# Shaping a minibinder against a LytR/AlgR response regulator

The target was a LytR/AlgR family response regulator transcription factor from Dialister, possibly a single domain of it.

Target sequence: MQDIRVLVADDEIPARGELKYELATIPGVQIVGECKNGKEVLDFLNVHPNVDILFLDIEMPFMNGLECAKEIQRRDYPVKIVFATGYSQFAVQAFDLEAFDYILKPYDEKRIQRTIKRYADSLELRENHRSPGEIINTSQRISLQTKDKTVMISPAQEIIIRVLC

The binder was a helical miniprotein of 69 residues.

Starting sequence: MNLVEVYNILFDNPELSPEEVMKFVRKNIKSKEDAFKVLKIVLKDQFRRIKDPEEKLEFIKKAAELFSQ

Here is the predicted structure of the unmutated complex.
């Protein structure tokens, strides 16, 4: 099984060290680099395109985590962004970017493990070819296939499906 | 509470129903716009984890009912 390749970005040595320590305890995780600001992150991703997860502190000098994340999305890099933050005034803006995850400092070992598991689980969902739970969309209605039957979805339920999918 | 705190509490309690999630978000985030940002992400994650088609249908029905109020 290939390792999950992780990049860590935080300008504070103690915070970066704590995150690296917690990640090192997780089997199948490889820390491939460290960055102190958003510019270093972008330079790293430009040279190393196979980073799976970026742990990105919001408040960093020169180029902060929000600016960095916006540029990552604009460049369409496939890396999954995990924002790491204390209690930042920028939290609302981070949610607008719809990152992969949002964790609080100081780091909790179990919380970081759950982020990694969430990523690993997402890889398994990419090989989906089953009939149960299949959403069938026509020009007029959306339906859901259960084990025994196809269920038509109401207009209100269609709105929810479009938001959730 | 800030949005990240609310998000993480809900992340740690994945068994909560959509109704319980909505109530917690509405109680702890005053701005409707901000509440929706957190709610959307949490509900998308819960829905994504459901594998049983009948549970997916029930989730959709519950969510539609909650947002119709």
């Amino acid at each position: 099984m290939q390792d999950i390749r992780v990049l860590v970005a935080d300008d504070e040595i103690p915070a970066r060290g704590e995150l690296k320590y917690e990640l090192a305890t997780i089997p199948g995780v490889q820390i491939v680099g460290e960055c102190k600001n958003g510019k270093e992150v972008l330079d790293f991703l430009n040279v190393h395109p196979n980073v799976d997860i970026l742990f990105l502190d919001i408040e960093m000098p020169f180029m902060n985590g929000l600016e960095c994340a916006k540029e990552i999305q604009r460049r369409d890099y496939p890396v999954k962004i995990v924002f790491a933050t204390g209690y930042s005034q920028f939290a609302v803006q981070a949610f607008d970017l719809e990152a992969f995850d949002y964790i609080l400092k100081p780091y909790d070992e179990k919380r970081i493990q759950r982020t990694i598991k969430r990523y690993a689980d997402s890889l398994e969902l990419r090989e989906n070819h089953r009939s149960p739970g299949e959403i069938i969309n026509t020009s007029q209605r959306i339906s859901l296939q259960t084990k025994d039957k196809t269920v038509m979805i109401s207009p209100a339920q269609e709105i929810i499906i479009r938001v959730l999918c | 509470m800030n949005l990240v705190e609310v998000y993480n509490i809900l992340f740690d309690n994945p068994e909560l129903s959509p109704e319980e999630v909505m109530k917690f978000v509405r109680k702890n985030i005053k701005s409707k716009e901000d509440a929706f940002k957190v709610l959307k992400i949490v509900l998308k994650d819960q829905f994504r984890r459901i594998k049983d088609p009948e549970e997916k249908l029930e989730f959709i029905k519950k969510a539609a009912e909650l947002f119709s109020q």

The site on the target had three parts: a largely hydrophobic patch around Y87, V92, F95, Y102 and L104, edged by the acidic D96, E98 and D101; a basic ridge of R111, R114 and R118; and a C-terminal surface including L144, I160 and L164. The binder's helix 1 lay against the patch and ridge, helix 3 reached across all three parts, and helix 4 covered the C-terminal surface.

All structures were computed, and each outcome reflects how a prediction rated the interface, not a measurement. Every round mutated the baseline, the best design up to that point.

## The basic ridge and the hydrophobic patch

Round 1 introduced N8H and F11M in helix 1, and predicted binding improved greatly. H8 kept the asparagine's hydrogen bond to the backbone of target Y102, but packed against target R111 instead of hydrogen bonding to it. F11 had touched all three ridge arginines, whereas M11 touched only R118, and binder D12 gained a salt bridge to R111. The slimmer, more flexible methionine may have let the ridge settle, though neither mutation was tested alone. Both entered the baseline.

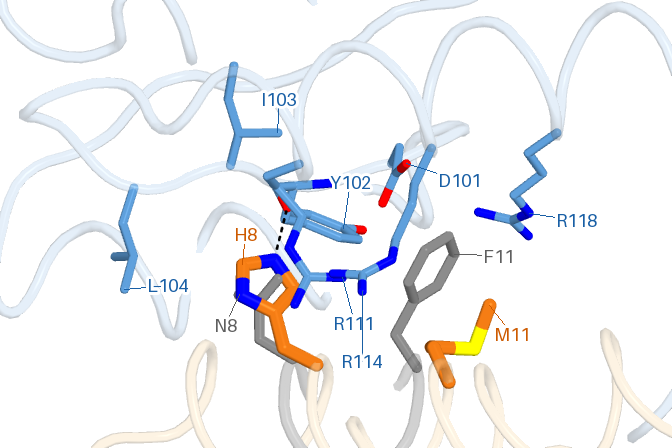
N8H and F11M near target Y102, R111, R114 and R118, with old side chains gray, new ones orange and target residues blue. Only one of the repeated predictions is pictured each time, with dashes for its possible hydrogen bonds; the text goes by what most predictions agree on, which may be fewer bonds.

Round 2 combined D12W in helix 1 with I41R, L43I and F47W in helix 3, and ranked far worse. The variant could not be placed reliably on the target, so only the old contacts offer clues. D12 had formed salt bridges with target R111 and R114, and I41 had rested against target F95, E98 and Y102. Removing that acid and pushing a charge toward the aromatic rings were both plausible costs.

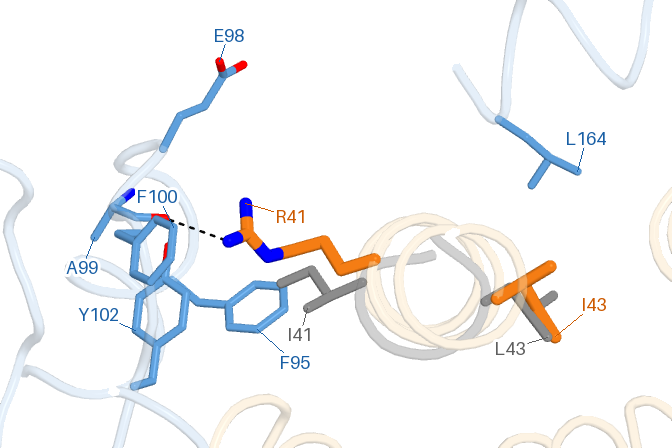
I41R and L43I with target F95, E98, Y102 and L164.

In round 3, N2L, V4W, K44W and R48Q sharply reduced predicted binding. The compact V4 had fitted against target F95, Y102 and L104. Tryptophan spread toward A91, A94 and D101, while binder Y7 lost its hold on target D101 and Y102, suggesting that the large ring crowded its neighbor. W44 also gave up a salt bridge to target E98. The baseline stood.

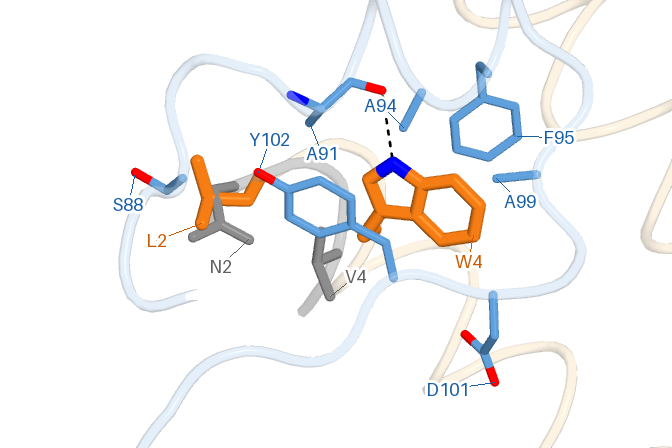
V4W and N2L with target S88, A91, F95, D101 and Y102.

With N2F, I41L, K51R and S68M, round 4 ranked better. In the binder's opening loop, N2 had touched only target Y87, while phenylalanine also reached A91 and L104, covering more nonpolar surface. L41 retained the isoleucine's target partners, F95, E98 and Y102. R51 settled against target L125, and M68 grazed target A156. The added packing at F2 was a plausible contributor, but its share was not isolated. All four mutations were carried forward.

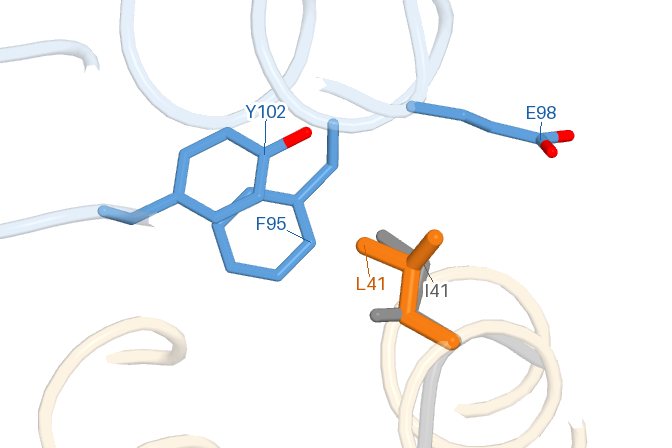
I41L beside target F95, E98 and Y102.

Round 5 tested E5I, Y7H, R49H and K56Q, and predicted binding fell steeply. No dependable complex emerged. In the baseline, E5 had hydrogen bonded to target Y87, and K56 to the backbone of target G133. Y7 had laid its ring against target F95 and Y102 while hydrogen bonding to D101. Isoleucine has no polar side chain to replace E5, and histidine may have been too short for both of the tyrosine's roles.

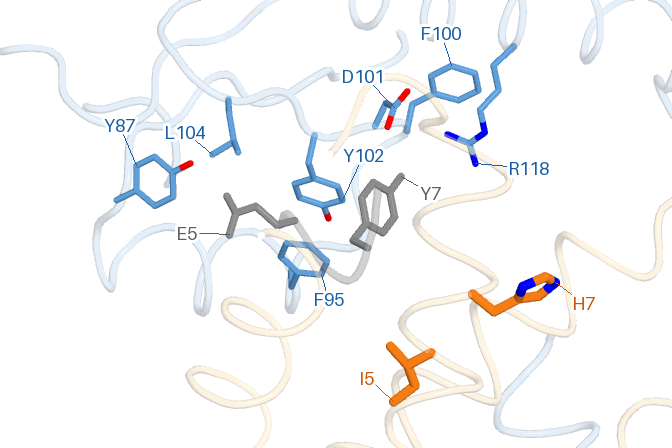
Y7H and E5I, overlaid on the earlier design's pose, with target Y87, F95, D101 and Y102.

## Helices 3 and 4 along the target

The mutations of round 6, D12E, F36M, R49L and I60L, ranked far worse. E12 paired with target R111 but no longer with R114. In helix 4, L60 kept target I161 but lost Q157, and at the other end binder F2 slipped off target A91 and L104. Even conservative substitutions alter reach and branching, which may have disturbed the fit across this long interface.

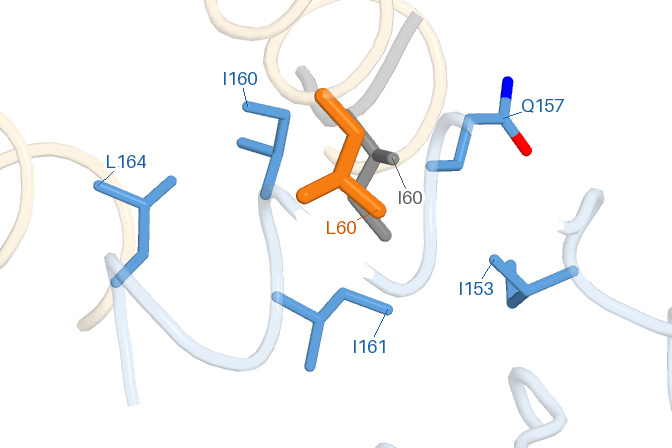
I60L among target Q157, I160, I161 and L164.

Round 7 brought E5S, L41K and L57M, which greatly reduced predicted binding. K41 hydrogen bonded to the backbone of target A99 and F100, but abandoned the leucine's packing against F95 and put a positive charge near target R118. Together with round 2, this suggested that position 41 suits a neutral, aliphatic side chain. The short S5 also lost the hydrogen bond to target Y87.

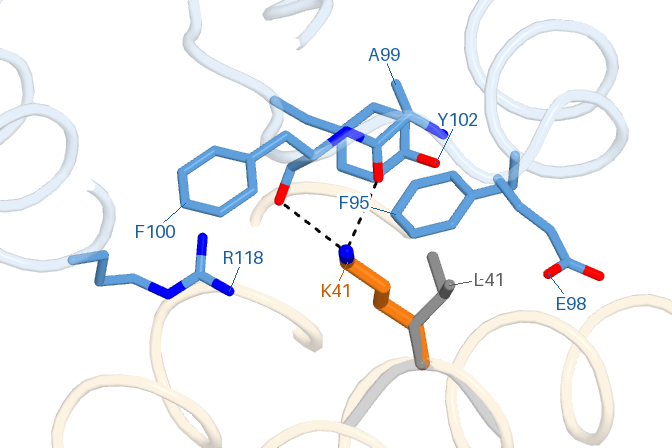
L41K with target F95, A99, F100, Y102 and R118.

F47M and P53A, in round 8, ranked far below the baseline. F47 in helix 3 had leaned on target I135 and L164, and P53 in helix 4 on target P132, G133 and T146. Neither replacement held a consistent contact. The binder shifted, and its K40 and K44 came away from target V163 and L164. One or both of the original rigid side chains probably helped seat this end.

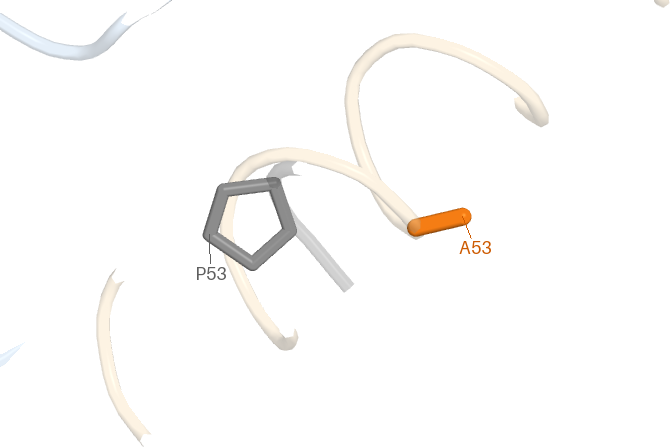
P53A, with the old binder overlaid on the new pose and no target residue near enough to draw.

Round 9 paired F47W with R49E in helix 3, and predicted binding was much reduced. W47 kept target I135 but traded L164 for C165, while binder F59 lost L164 and K56 lost its bond to target G133. The larger ring may have wedged helix 4 away. R49E removed a positive charge near target R118, yet any electrostatic relief failed to rescue the pair.

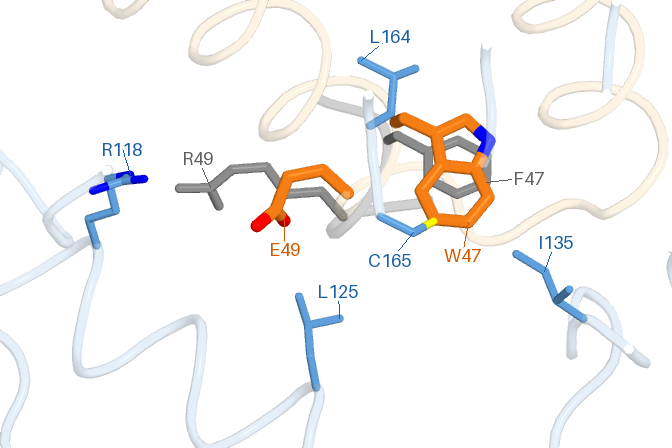
F47W and R49E with target R118, L125, I135, L164 and C165.

## The two ends of the interface

Round 10 made F2M, D45W and E54S, leaving predicted binding essentially unchanged. M2 only brushed target S88 and L104, giving up the phenylalanine's broader packing. In helix 3, W45 replaced a salt bridge to target R118 with packing against R118, S122 and L125. Position 54 had no lasting contact either way. Gains and losses may have cancelled, or each may have been small. The baseline was retained.

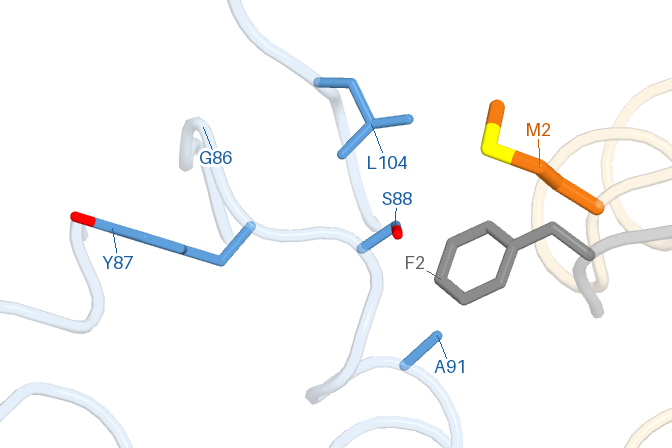
F2M near target Y87, S88, A91 and L104.

In round 11, the variant carrying Y7W and F36L ranked far worse. W7 touched more of the target's patch, adding A91, A94 and A99, but lacked the tyrosine's hydrogen bond to D101. The binder moved, and its F2 lost target Y87, A91 and L104. Since F36 had only skimmed target V163, the bulk at position 7 seemed the likelier cause: more contact at one residue can disrupt the fit elsewhere.

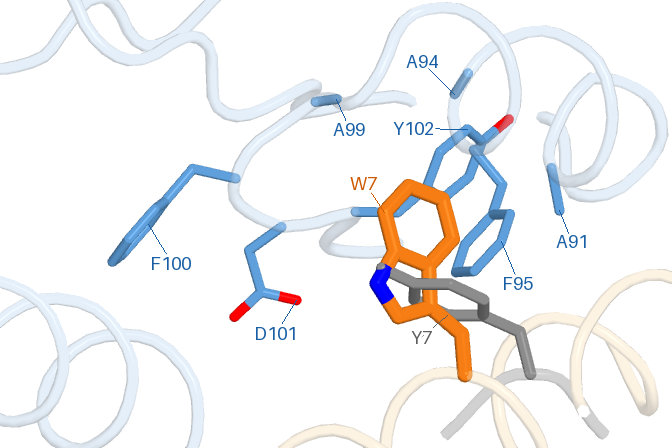
Y7W with target A91, A94, F95, D101 and Y102.

Round 12 introduced V21A and V25A in helix 2 and A64Q in helix 4, and predicted binding improved. A64 had sat against target A156 and Q157, whereas the longer glutamine lay on I160. Positions 21 and 25 made no regular target contact before or after. Elsewhere, binder V4 gained target Y102 and binder A63 lost I160. These modest changes did not clearly explain the gain. All three mutations joined the baseline.

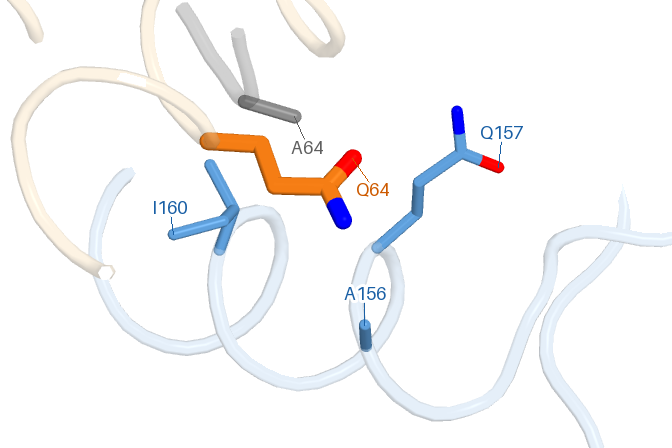
A64Q beside target A156, Q157 and I160.

## The N-terminal segment and the charged margins

Round 13 applied F2V, E5I, R49F and K61V, and ranked far worse. V2 made none of the phenylalanine's contacts, and I5 could not keep the hydrogen bond to target Y87, so both positions let go of that tyrosine. Binder D12 also lost its salt bridge to target R111. New packing between F49 and target L125 apparently did not compensate.

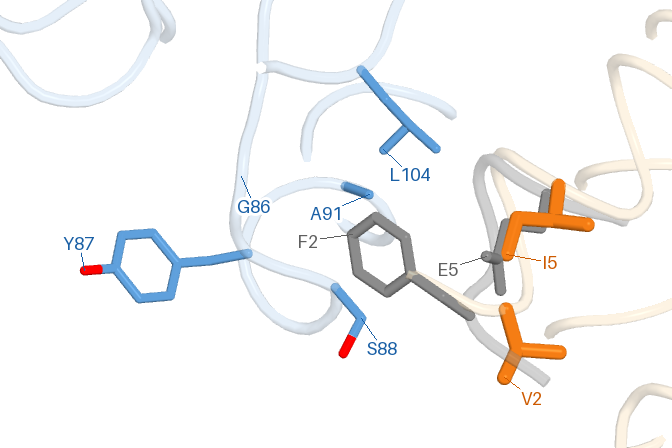
F2V and E5I near target Y87, A91 and L104.

After V4A, D34G, K37E and K56Y in round 14, predicted binding dropped heavily. The binder's placement was too uncertain to assign new contacts. D34 and K37 had both rested on target V92, and K37 had formed a salt bridge with D96, an attraction that glutamate would be expected to turn into repulsion. Alanine offered less bulk against target F95, Y102 and L104, and glycine may have loosened helix 3.

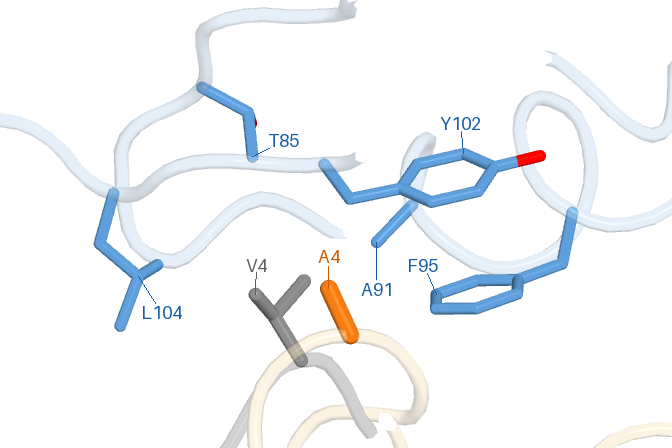
V4A, overlaid on the earlier design's pose, with target F95, Y102 and L104.

Round 15, comprising F2Y, V4T and K44Q, ranked worse. Y2 retained only target Y87. T4, similar to valine in shape but polar, hydrogen bonded to target T85 and kept L104 while losing F95 and Y102. Q44 exchanged the salt bridge with target E98 for a hydrogen bond to the backbone of V163. The new polar contacts seemingly did not repay the lost packing and charge pairing.

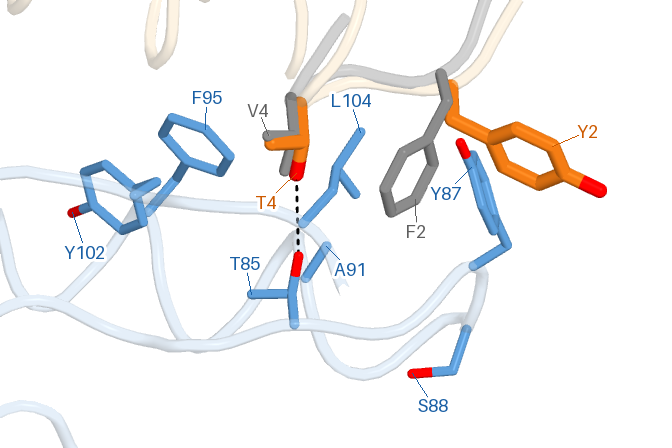
V4T and F2Y with target T85, Y87, F95, Y102 and L104.

In round 16, M11R, Q64A and M68K reduced predicted binding. R11 still lay against target R118, but now set one positive charge beside another. In helix 4, the return to A64 weakened contact with target I160, and K68 lost the methionine's packing against target I159. Repulsion at the ridge, thinner packing on the C-terminal surface, or both could account for the decline.

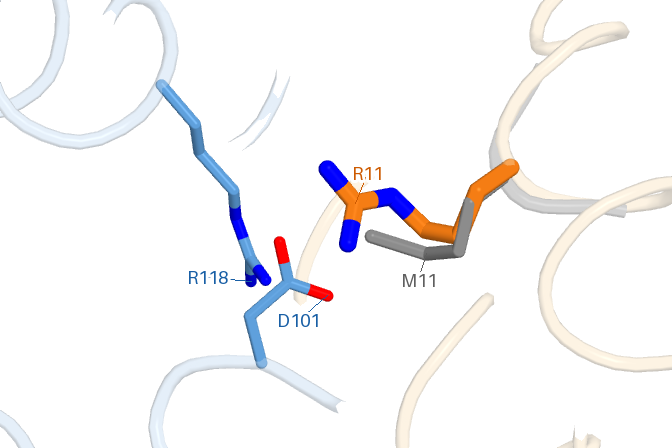
M11R beside target D101 and R118.

Round 17 combined F2M, F47N, R49L and A63R, and the design ranked far worse. The prediction gave no trustworthy arrangement of the two chains. F2M had been tolerated alongside other mutations in round 10, which pointed toward the remaining changes. F47N replaced the ring that had covered target I135, L164 and C165 with a small polar group, and A63R put a long, charged side chain near the nonpolar I160 and L164.

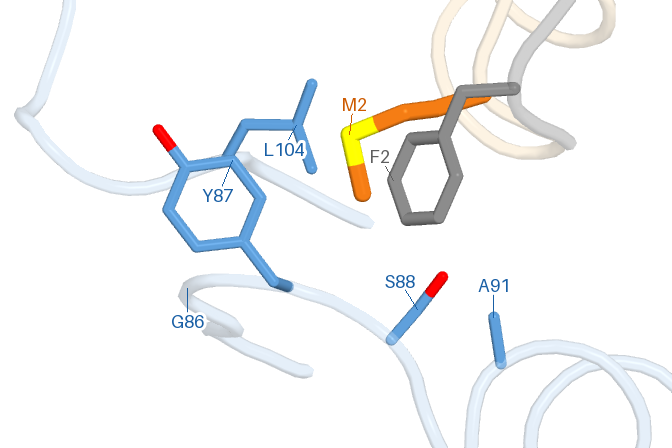
F2M with target G86, Y87, S88, A91 and L104.

F2W, V4Y and Y7L followed in round 18, and predicted binding was strongly reduced. W2 found no stable partner. Y4 reached target A91 and kept Y102 and L104, but left F95. L7 held target F95 while losing Y102 and the hydrogen bond to D101, and binder E5 detached from target Y87. The patch appeared to need particular shapes at particular positions, beyond hydrophobicity alone.

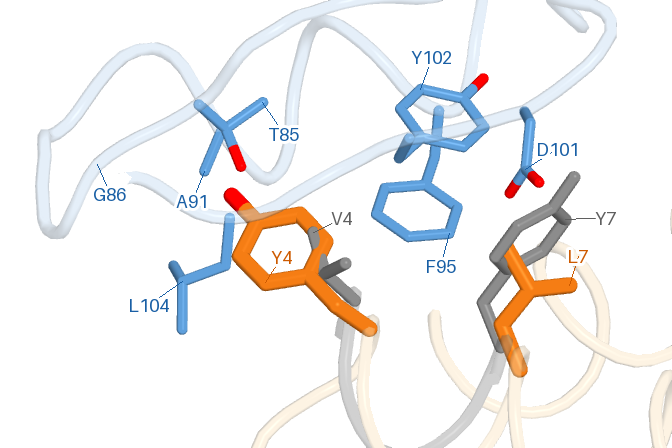
V4Y and Y7L with target A91, F95, D101, Y102 and L104.

## The whole interface

The best design was the baseline set in round 12, which ranked far better than the start. It carried N2F, N8H, F11M, V21A, V25A, I41L, K51R, A64Q and S68M.

Final sequence: MFLVEVYHILMDNPELSPEEAMKFARKNIKSKEDAFKVLKLVLKDQFRRIRDPEEKLEFIKKAQELFMQ

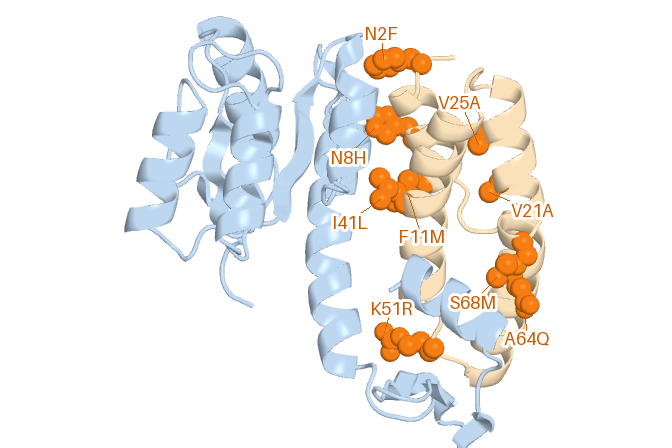
The final complex, with the target pale blue, the binder pale orange and the side chains that differ from the start as orange spheres.

Because every round changed several residues, preferences at single positions remain inferences. On the target's F95 and Y102 patch, the predictions favored a compact valine at binder position 4, a tyrosine at 7 that both packed and bonded to D101, and an aliphatic residue at 41. Binder F2 and E5 covered the edge at target Y87, although methionine at 2 was tolerated in one setting. Along the basic ridge, the favored binder residues were H8, an uncharged M11 and an acidic D12, while binder K37 and K44 complemented target D96 and E98.

On the C-terminal surface, the predictions favored binder F47 and P53, with I60, Q64 and M68 lining the target's helix around I160. They disfavored designs with large rings at 4, any tested replacement of Y7 or F47, positive charge at 11 or 41, or broken salt bridges at 12, 37 or 44. Removing the apparently repulsive R48 or R49 never accompanied an improvement. Overall, predicted binding was best when closely fitted nonpolar side chains, bordered by complementary charges, kept both ends of the binder seated at once.